Changing a nanobody against a BlaI/MecI/CopY family regulator

The target is a BlaI/MecI/CopY family transcriptional regulator from Gammaproteobacteria, possibly a single domain of it: MQLTNPELEILKLLWKEQPLTAKEIHTQLSGTVNWSYSSTRKTLERMGEKKLVSISLQENKNIYATKVSKVATLAKFAQDFAKRVLEIDGPIPAAMFTGSQILEKEEVEELEQLLNNAKRKKQSQ

The starting nanobody, numbered sequentially like the target: QVQLQESGGGLVQAGGSLRLSCAVSGISISINDLYWYRQAPGKQRELVAIIQLDGKKGYADSAKGRFTISRDNTKNTVYLQMDNLKPEDTAVYYCNALFGITEYWGQGTQVTVSS

In silico complex, binder last:
């Protein structure tokens, strides 16, 4: 899965509050990206095709919700970065995320469970 | 392996209430985002409610103020309390769990609201 910067910013908005309309998403993006409403809608359409968001029609407008979880997505990016860029062979310790300003305490705990599940699969072999 | 099984649907008069349950086996709901969707005849499946890992809840406009999503991690079960039901709420309701990009779906439960 490849994620562009605008796509990540949209996911970060939705992880804080969802579902949202395209207009609500665009309004919240205005301080982060400088692009038109049509660009926001086209990006959301592509994100639906990439299965990053679900699109539902409510009355006469689309609403959007994430189809990728925050903790699992961030863990995967960190693991991919560590492996591909830093050439670290093995999982990233959950302690790396405890200083995060974007992860809540409960989310760090769930991240640890995700990393432990991966280790349990390796140990069972 | 992983199974989601909805229950609690049925026939109810307009203005009435139903509580849907989704029993999950094979995975823990504590590590998943959880959703309720519905699909009325001739329409596409639509989002109703979300409960995220951290407990944040979200609702489609059609459900706000009338529906409440909740979960019980000890019973590995997610719920949808539906109050003040309207004929427009008639649909098959599906529970859905998300881990990363992997989705798990239930078979659905029919809710029919008579006028």
């Amino acid at each position: 899965m490849q994620l562009t910067n605008p796509e990540l910013e949209i996911l970060k908005l939705l992880w804080k509050e969802q579902p949202l309309t395209a207009k609500e998403i665009h309004t919240q993006l205005s301080g982060t990206v400088n692009w038109s409403y049509s660009s926001t809608r086209k990006t959301l359409e592509r994100m639906g095709e990439k299965k990053l968001v679900s699109i539902s029609l409510q009355e006469n407008k689309n609403i959007y919700a994430t189809k990728v979880s925050k903790v699992a997505t961030l863990a995967k990016f960190a693991q991919d970065f560590a492996k591909r860029v830093l050439e670290i062979d093995g999982p990233i310790p959950a302690a790396m995320f405890t200083g995060s300003q974007i992860l809540e305490k409960e989310e760090v705990e769930e991240l640890e469970q995700l990393l432990n599940n991966a280790k349990r699969k390796k140990q069972s072999q | 392996q992983v199974q989601l099984q909805e229950s609690g649907g049925g026939l109810v008069q307009a203005g009435g209430s139903l509580r849907l349950s989704c029993a999950v086996s094979g995975i823990s709901i504590s590590i998943n985002d959880l959703y309720w969707y519905r699909q009325a005849p001739g329409k596409q499946r639509e989002l109703v409610a979300i409960i995220q890992l951290d407990g944040k809840k979200g609702y489609a406009d059609s459900a706000k103020g009338r529906f409440t999503i909740s979960r019980d991690n000890t019973k590995n079960t997610v719920y949808l309390q539906m109050d003040n039901l309207k004929p427009e709420d008639t649909a098959v309701y599906y529970c859905n769990a998300l881990f990363g990009i992997t989705e798990y779906w239930g078979q659905g439960t029919q809710v029919t609201v008579s006028s």

All structures and binding outcomes here come from computation, not measurement.

The first mutant changes Leu53 to Ser and Lys56 to Arg in the nanobody's CDR2. Leu53 rests against the target's Val71 and Glu110, and Lys56 against its Lys16. The mutant scores level with the starting design, which remains the baseline. Serine only grazes the leucine's partners, while arginine keeps the Lys16 contact but brings its positive charge near the target's Lys70.

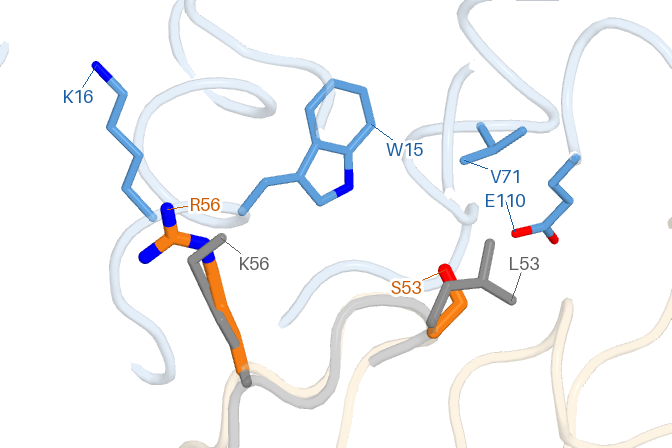
Leu53 to Ser and Lys56 to Arg near target Trp15, Lys16, Val71 and Glu110, with old side chains gray, new ones orange and target residues blue. Throughout, dashed lines are the polar contacts of just the one model drawn; the discussion ignores those that don't recur across predictions.

Next, Leu53 to Phe is paired with Leu98 to Glu in CDR3, where the leucine lies on the target's Lys67 and Val68. The modelled interaction gets much weaker, and both are dropped. No reliable binding arrangement emerges. Extra bulk at 53 or charge at a greasy contact could be responsible.

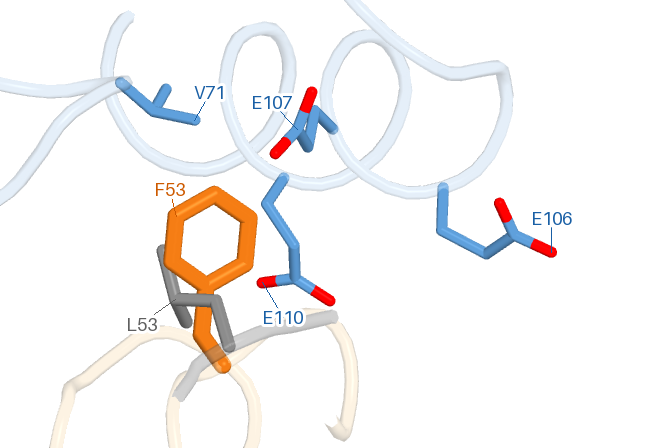
Leu53 to Phe, overlaid on the earlier pose, by target Val71, Glu106, Glu107 and Glu110.

Leu53 to Ser returns with Phe99 to Glu, replacing a CDR3 ring that touches the target's Leu114. This pair is predicted to improve binding and becomes the baseline. Neither new residue holds a steady contact, but the nanobody's Tyr35 now leans on target Lys67, and its Asp54 forms a salt bridge with target Lys70, although its Lys56 also nears that positive charge. Shedding two hydrophobic side chains may let the loops settle differently.

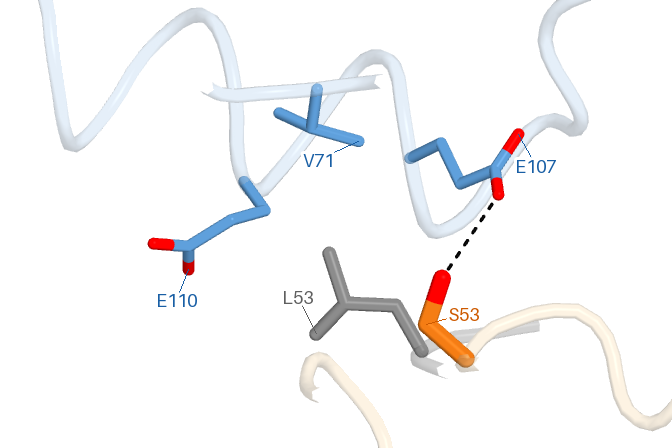
Leu53 to Ser beside target Val71, Glu107 and Glu110.

Gly58 to Val in CDR2 comes with Gly100 to Val in CDR3. Gly58 brushes the target's Gln18 and Pro19, and Gly100 its Lys67 to Ser69 and Ala72. By the model, this mutant is far less likely to bind, and it is set aside. Its placement is uncertain, perhaps because branched valine needs more room than glycine and allows fewer backbone shapes.

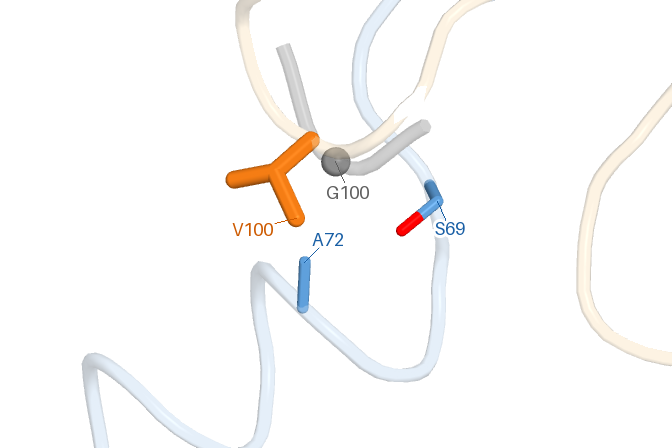
Gly100 to Val, overlaid on the earlier pose, near target Ser69 and Ala72.

In CDR3, Asn96 to Leu and Leu98 to Lys replace a hydrogen-bond partner and a packing partner of the target's Lys67. The result scores far below the baseline. The model cannot place it with confidence. Leucine's side chain cannot hydrogen-bond, and the new lysine may be repelled by the target's.

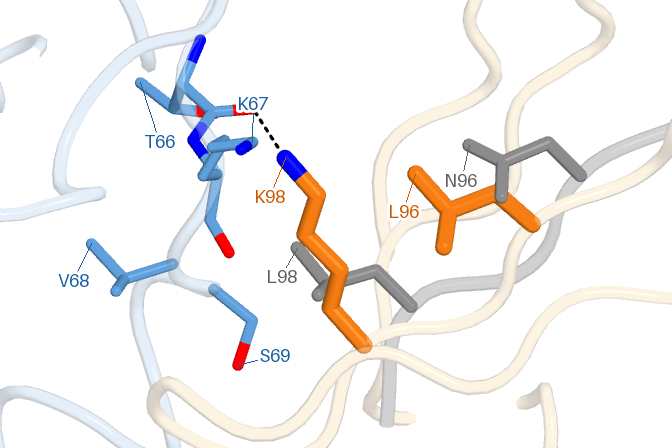
Asn96 to Leu and Leu98 to Lys by target Thr66, Lys67, Val68 and Ser69.

Asn96 to Glu, alone, puts an acid where the amide bonds to target Lys67. This is predicted to impair binding, so asparagine stays. A salt bridge to Lys67 does form, but the nanobody's Tyr35 stops packing on that lysine. The longer side chain probably disturbs a close-fitting arrangement, which complementary charge does not make up for.

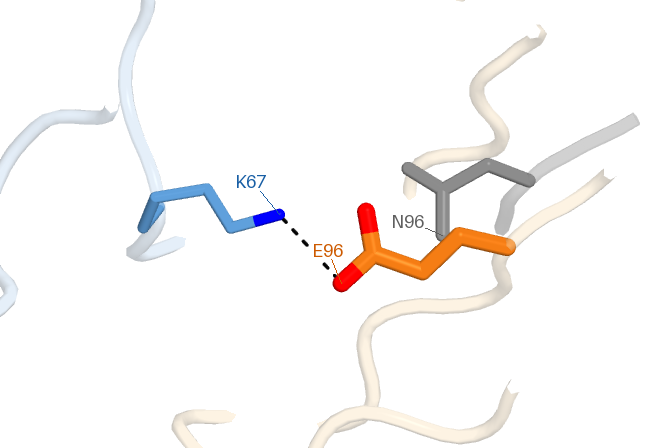
Asn96 to Glu next to target Lys67.

Another mutant combines Gln52 to Trp with Asn96 to Tyr. Gln52, in CDR2, lies against the target's Trp15 and hydrogen-bonds to its backbone and to Gln18, while Asn96 bonds to target Lys67. The mutant is greatly inferior by the score and is discarded. No dependable pose is found, plausibly because large rings cannot reproduce the amides' bonding geometry.

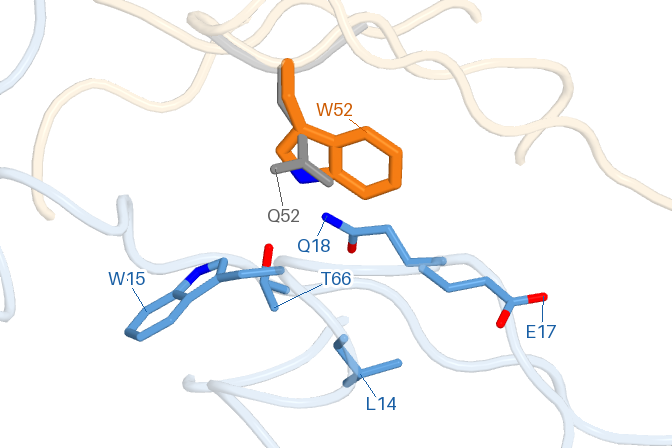
Gln52 to Trp, overlaid on the earlier pose, near target Leu14, Trp15, Glu17 and Gln18.

Tyr59 to Trp enlarges a CDR2 residue that skims the target's Gln18 and Pro19, and Glu103 to Tyr replaces a CDR3 salt bridge to its Lys67. The modelled interaction weakens sharply, leaving the baseline unchanged. The complex has no trustworthy arrangement. Losing the charge pair is a likely cause, though the tryptophan may contribute.

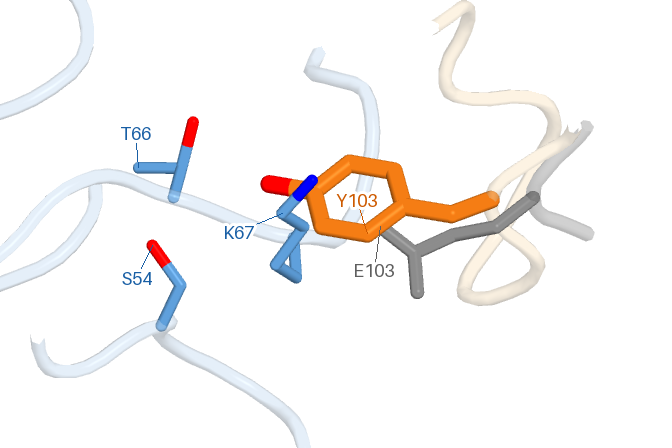
Glu103 to Tyr, overlaid on the earlier pose, by target Ser54, Thr66 and Lys67.

Leu98 to Phe and Gly100 to Val both alter the nanobody where it meets the target's Lys67 and Val68. Together they score far below the baseline. Phenylalanine keeps Lys67 but loses Val68, and valine makes only glancing contacts. The nanobody's Tyr35 and Glu103 stop packing on Lys67, and its Tyr37 loses a hydrogen bond to it, suggesting that added bulk pries this cluster apart.

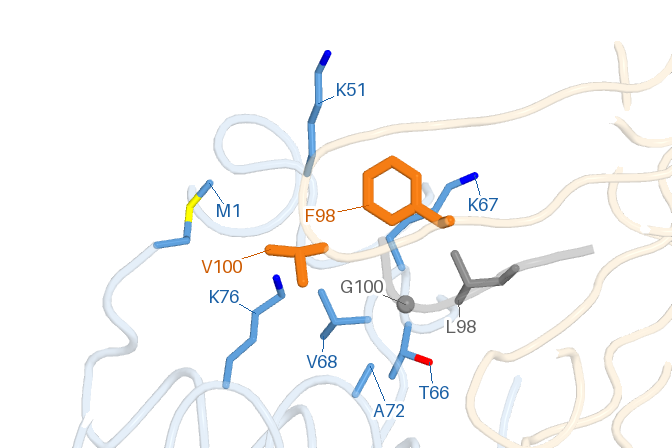
Leu98 to Phe and Gly100 to Val around target Lys67, Val68, Ala72 and Lys76.

Lys56 to Pro replaces the residue resting on target Lys16, and Leu98 to Ile reshapes the one on target Lys67 and Val68. The model rates this mutant less likely to bind, and it is not kept. Proline has no lasting contact, isoleucine misses Val68, and the nanobody's Gln52 loses its bond to the target's Trp15 backbone. Proline may distort CDR2, or isoleucine may branch too near the backbone to fit.

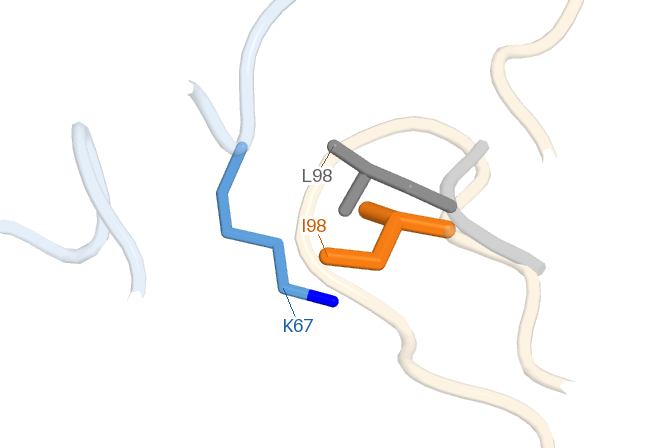
Leu98 to Ile beside target Lys67, with the old nanobody laid onto the new pose.

Asn32 to Leu changes a CDR1 residue with no steady hold on the target. The modelled interaction gets stronger, and Leu32 joins the baseline. Leucine has no steady hold either, so the contacts do not explain the gain.

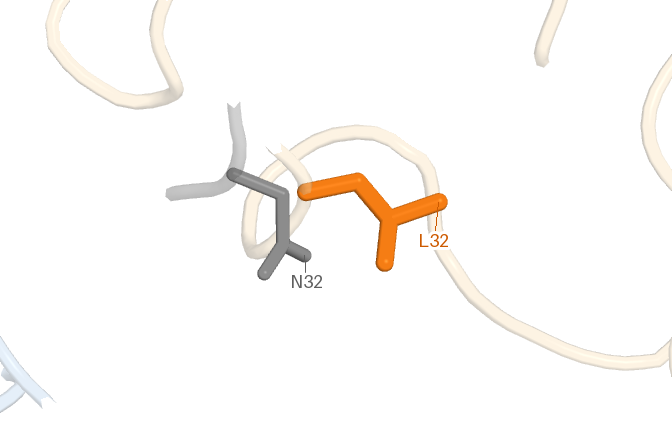
Asn32 to Leu, with no target residue close enough to draw.

Tyr35 to Asn is tested with Leu98 to Arg. Tyr35, in CDR1, bonds to the backbone of target Thr66 and packs on Lys67, while Leu98 now touches target Lys67 through Ser69. The pair is predicted to impair binding severely and is dropped. Asparagine makes no stable contact, arginine keeps only Lys67, and the nanobody's Tyr37 loses its bonds to target Ser54 and Lys67. The short amide probably cannot reach, and arginine sets like charges together.

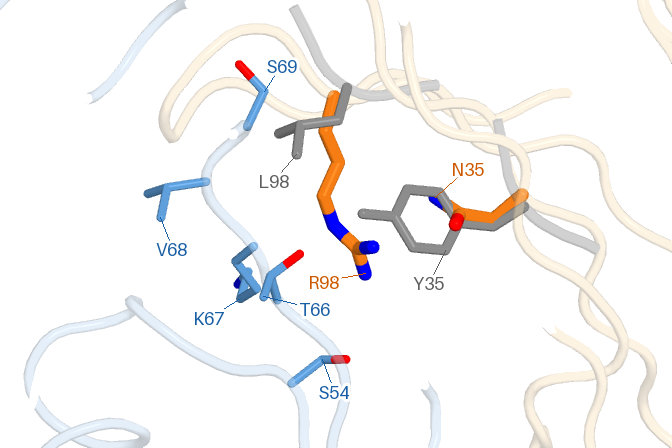
Tyr35 to Asn and Leu98 to Arg near target Ser54 and Thr66 to Ser69.

Asp54 to Arg and Lys56 to Ser alter the charges of CDR2. Asp54 pairs with the target's Lys70 but sits near its acidic Glu107, and Lys56 touches its Lys16, also near Lys70. The score is essentially unchanged, as is the baseline. Arginine lies against target Glu106 and Glu107, while serine holds nothing steadily. Relief from repulsion may offset the lost contacts.

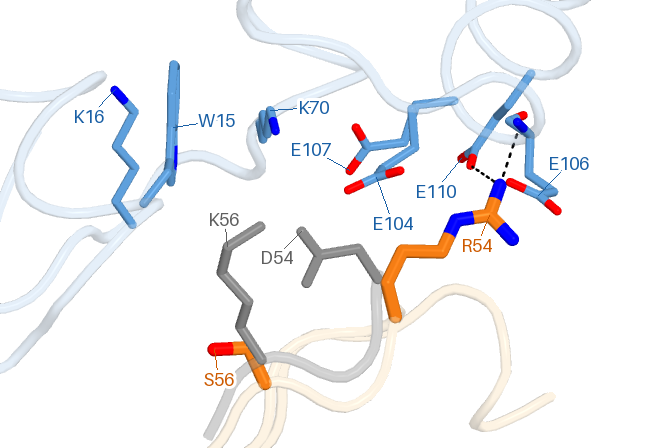
Asp54 to Arg and Lys56 to Ser near target Lys16, Lys70, Glu106 and Glu107.

Gly58 to Val now appears alone, at the nanobody's light contact with target Gln18 and Pro19. This mutant is much less likely to bind, by the model, so glycine stays. No convincing pose remains. This change is therefore enough to do the damage, probably through crowding or backbone strain.

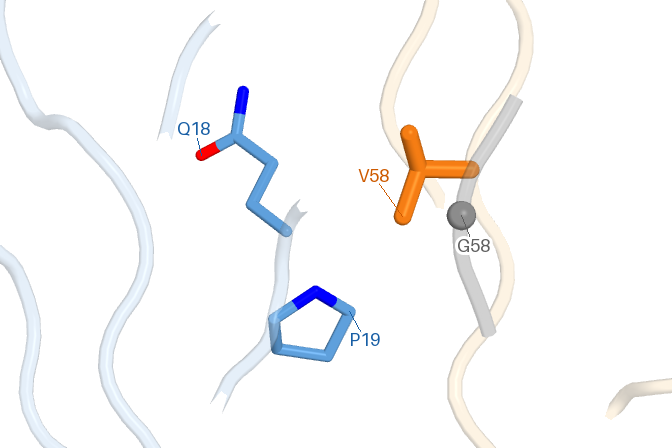
Gly58 to Val beside target Gln18 and Pro19.

Gly58 to Ser puts a smaller side chain at that spot, alongside Asp54 to Lys, which reverses the charge between target Lys70 and Glu107. The mutant is inferior by the score and goes no further. Lysine forms a salt bridge with target Glu110 and serine packs on target Gln18, but the nanobody's Gln52 loses its Gln18 bond and Trp15 packing. Even serine may nudge this patch out of alignment, though the lysine could share the blame.

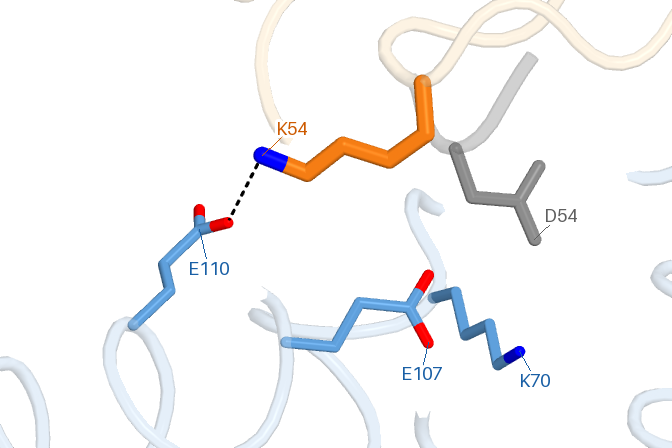
Asp54 to Lys near target Lys70, Glu107 and Glu110.

Ile31 to Leu alters a CDR1 residue that grazes target Glu110, and Glu103 to Ile replaces the acid paired with target Lys67. The modelled interaction becomes far weaker, and neither is retained. The model finds no settled placement. As with tyrosine at 103, the missing salt bridge is a suspect, but neither replacement is tested alone.

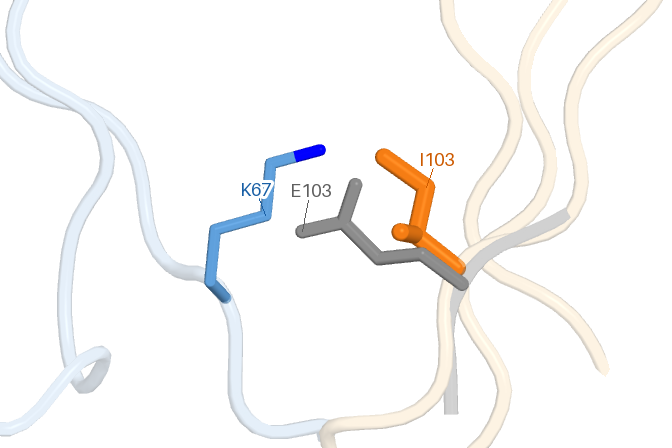
Glu103 to Ile, overlaid on the earlier pose, beside target Lys67.

Gly58 to Trp and Tyr59 to Phe change adjacent nanobody residues that both brush target Gln18 and Pro19. This mutant scores far below the baseline. It lacks a credible pose, as might be expected from putting the largest side chain where valine already fits poorly.

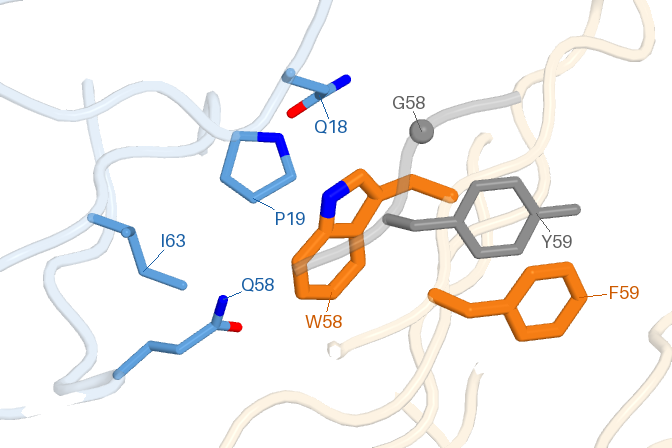
Gly58 to Trp and Tyr59 to Phe near target Gln18, Pro19, Gln58 and Ile63.

Asp54 to Asn neutralizes the acid between target Lys70 and Glu107, while Gly100 to Asp adds an acid where the nanobody's backbone now hydrogen-bonds to that of target Ser69. The mutant is superior by the score and becomes the baseline. Asn54 gives up the Lys70 salt bridge and hydrogen-bonds to Glu107, formerly a like-charged neighbor. Asp100 keeps the backbone bond, packs on target Ala72 and forms a salt bridge with target Lys76. Both look favorable, but their shares cannot be separated.

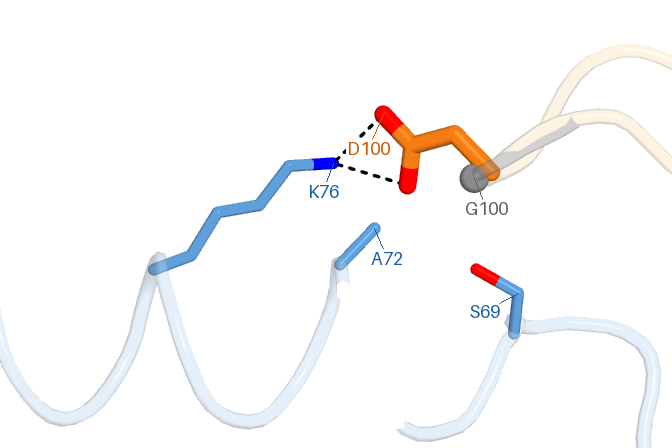
Gly100 to Asp with target Ser69, Ala72 and Lys76.

Asn96 to Gln lengthens the amide bonded to target Lys67 by one carbon. The change is predicted to impair binding and is dropped. Glutamine makes no steady contact, the nanobody's Tyr35 slips off Lys67, and its Tyr37 loses the bonds to target Ser54 and Lys67. As with glutamate, the extra length seems to upset the neighbors.

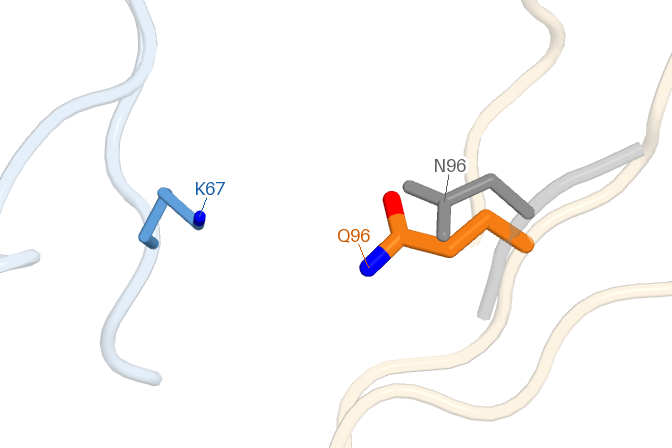
Asn96 to Gln next to target Lys67.

The best design carries Asn32 to Leu, Leu53 to Ser, Asp54 to Asn, Phe99 to Glu and Gly100 to Asp. It scores far above the start, with a confidently predicted interface. Its sequence is: QVQLQESGGGLVQAGGSLRLSCAVSGISISILDLYWYRQAPGKQRELVAIIQSNGKKGYADSAKGRFTISRDNTKNTVYLQMDNLKPEDTAVYYCNALEDITEYWGQGTQVTVSS

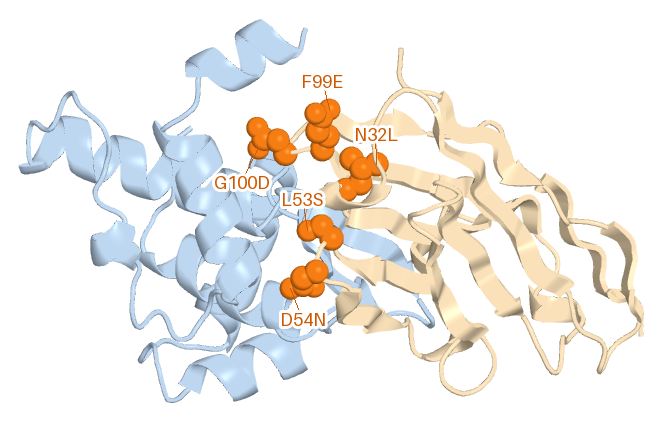
The final complex, with the target pale blue, the nanobody pale orange and the side chains that differ from the start as orange spheres.

The predictions favor a binder built around the target's Lys67, with hydrogen bonds from Tyr37 and a short amide at 96, packing from Tyr35 and Leu98, and an acid at 103. Leu98 and Ile101 also cover target Val68. Nearby, the nanobody's Gln52 and Ile50 hold the target's Trp15 and Gln18 patch, while framework residues Glu46, Leu47, Asp61 and Ser62 engage its strand from Ser56 to Gln58.

The modelled gains come at the edges of this core: leucine at nanobody position 32, polar residues at 53 and 99 together, and a neutral amide at 54 facing target Glu107 combined with an acid at 100 facing target Lys76. The predictions argue for keeping Gly58, and against longer side chains at 96. Every mutant that replaces Leu98 or Glu103 also scores lower, though always with a second change. A new salt bridge is not enough if it costs the contacts around it.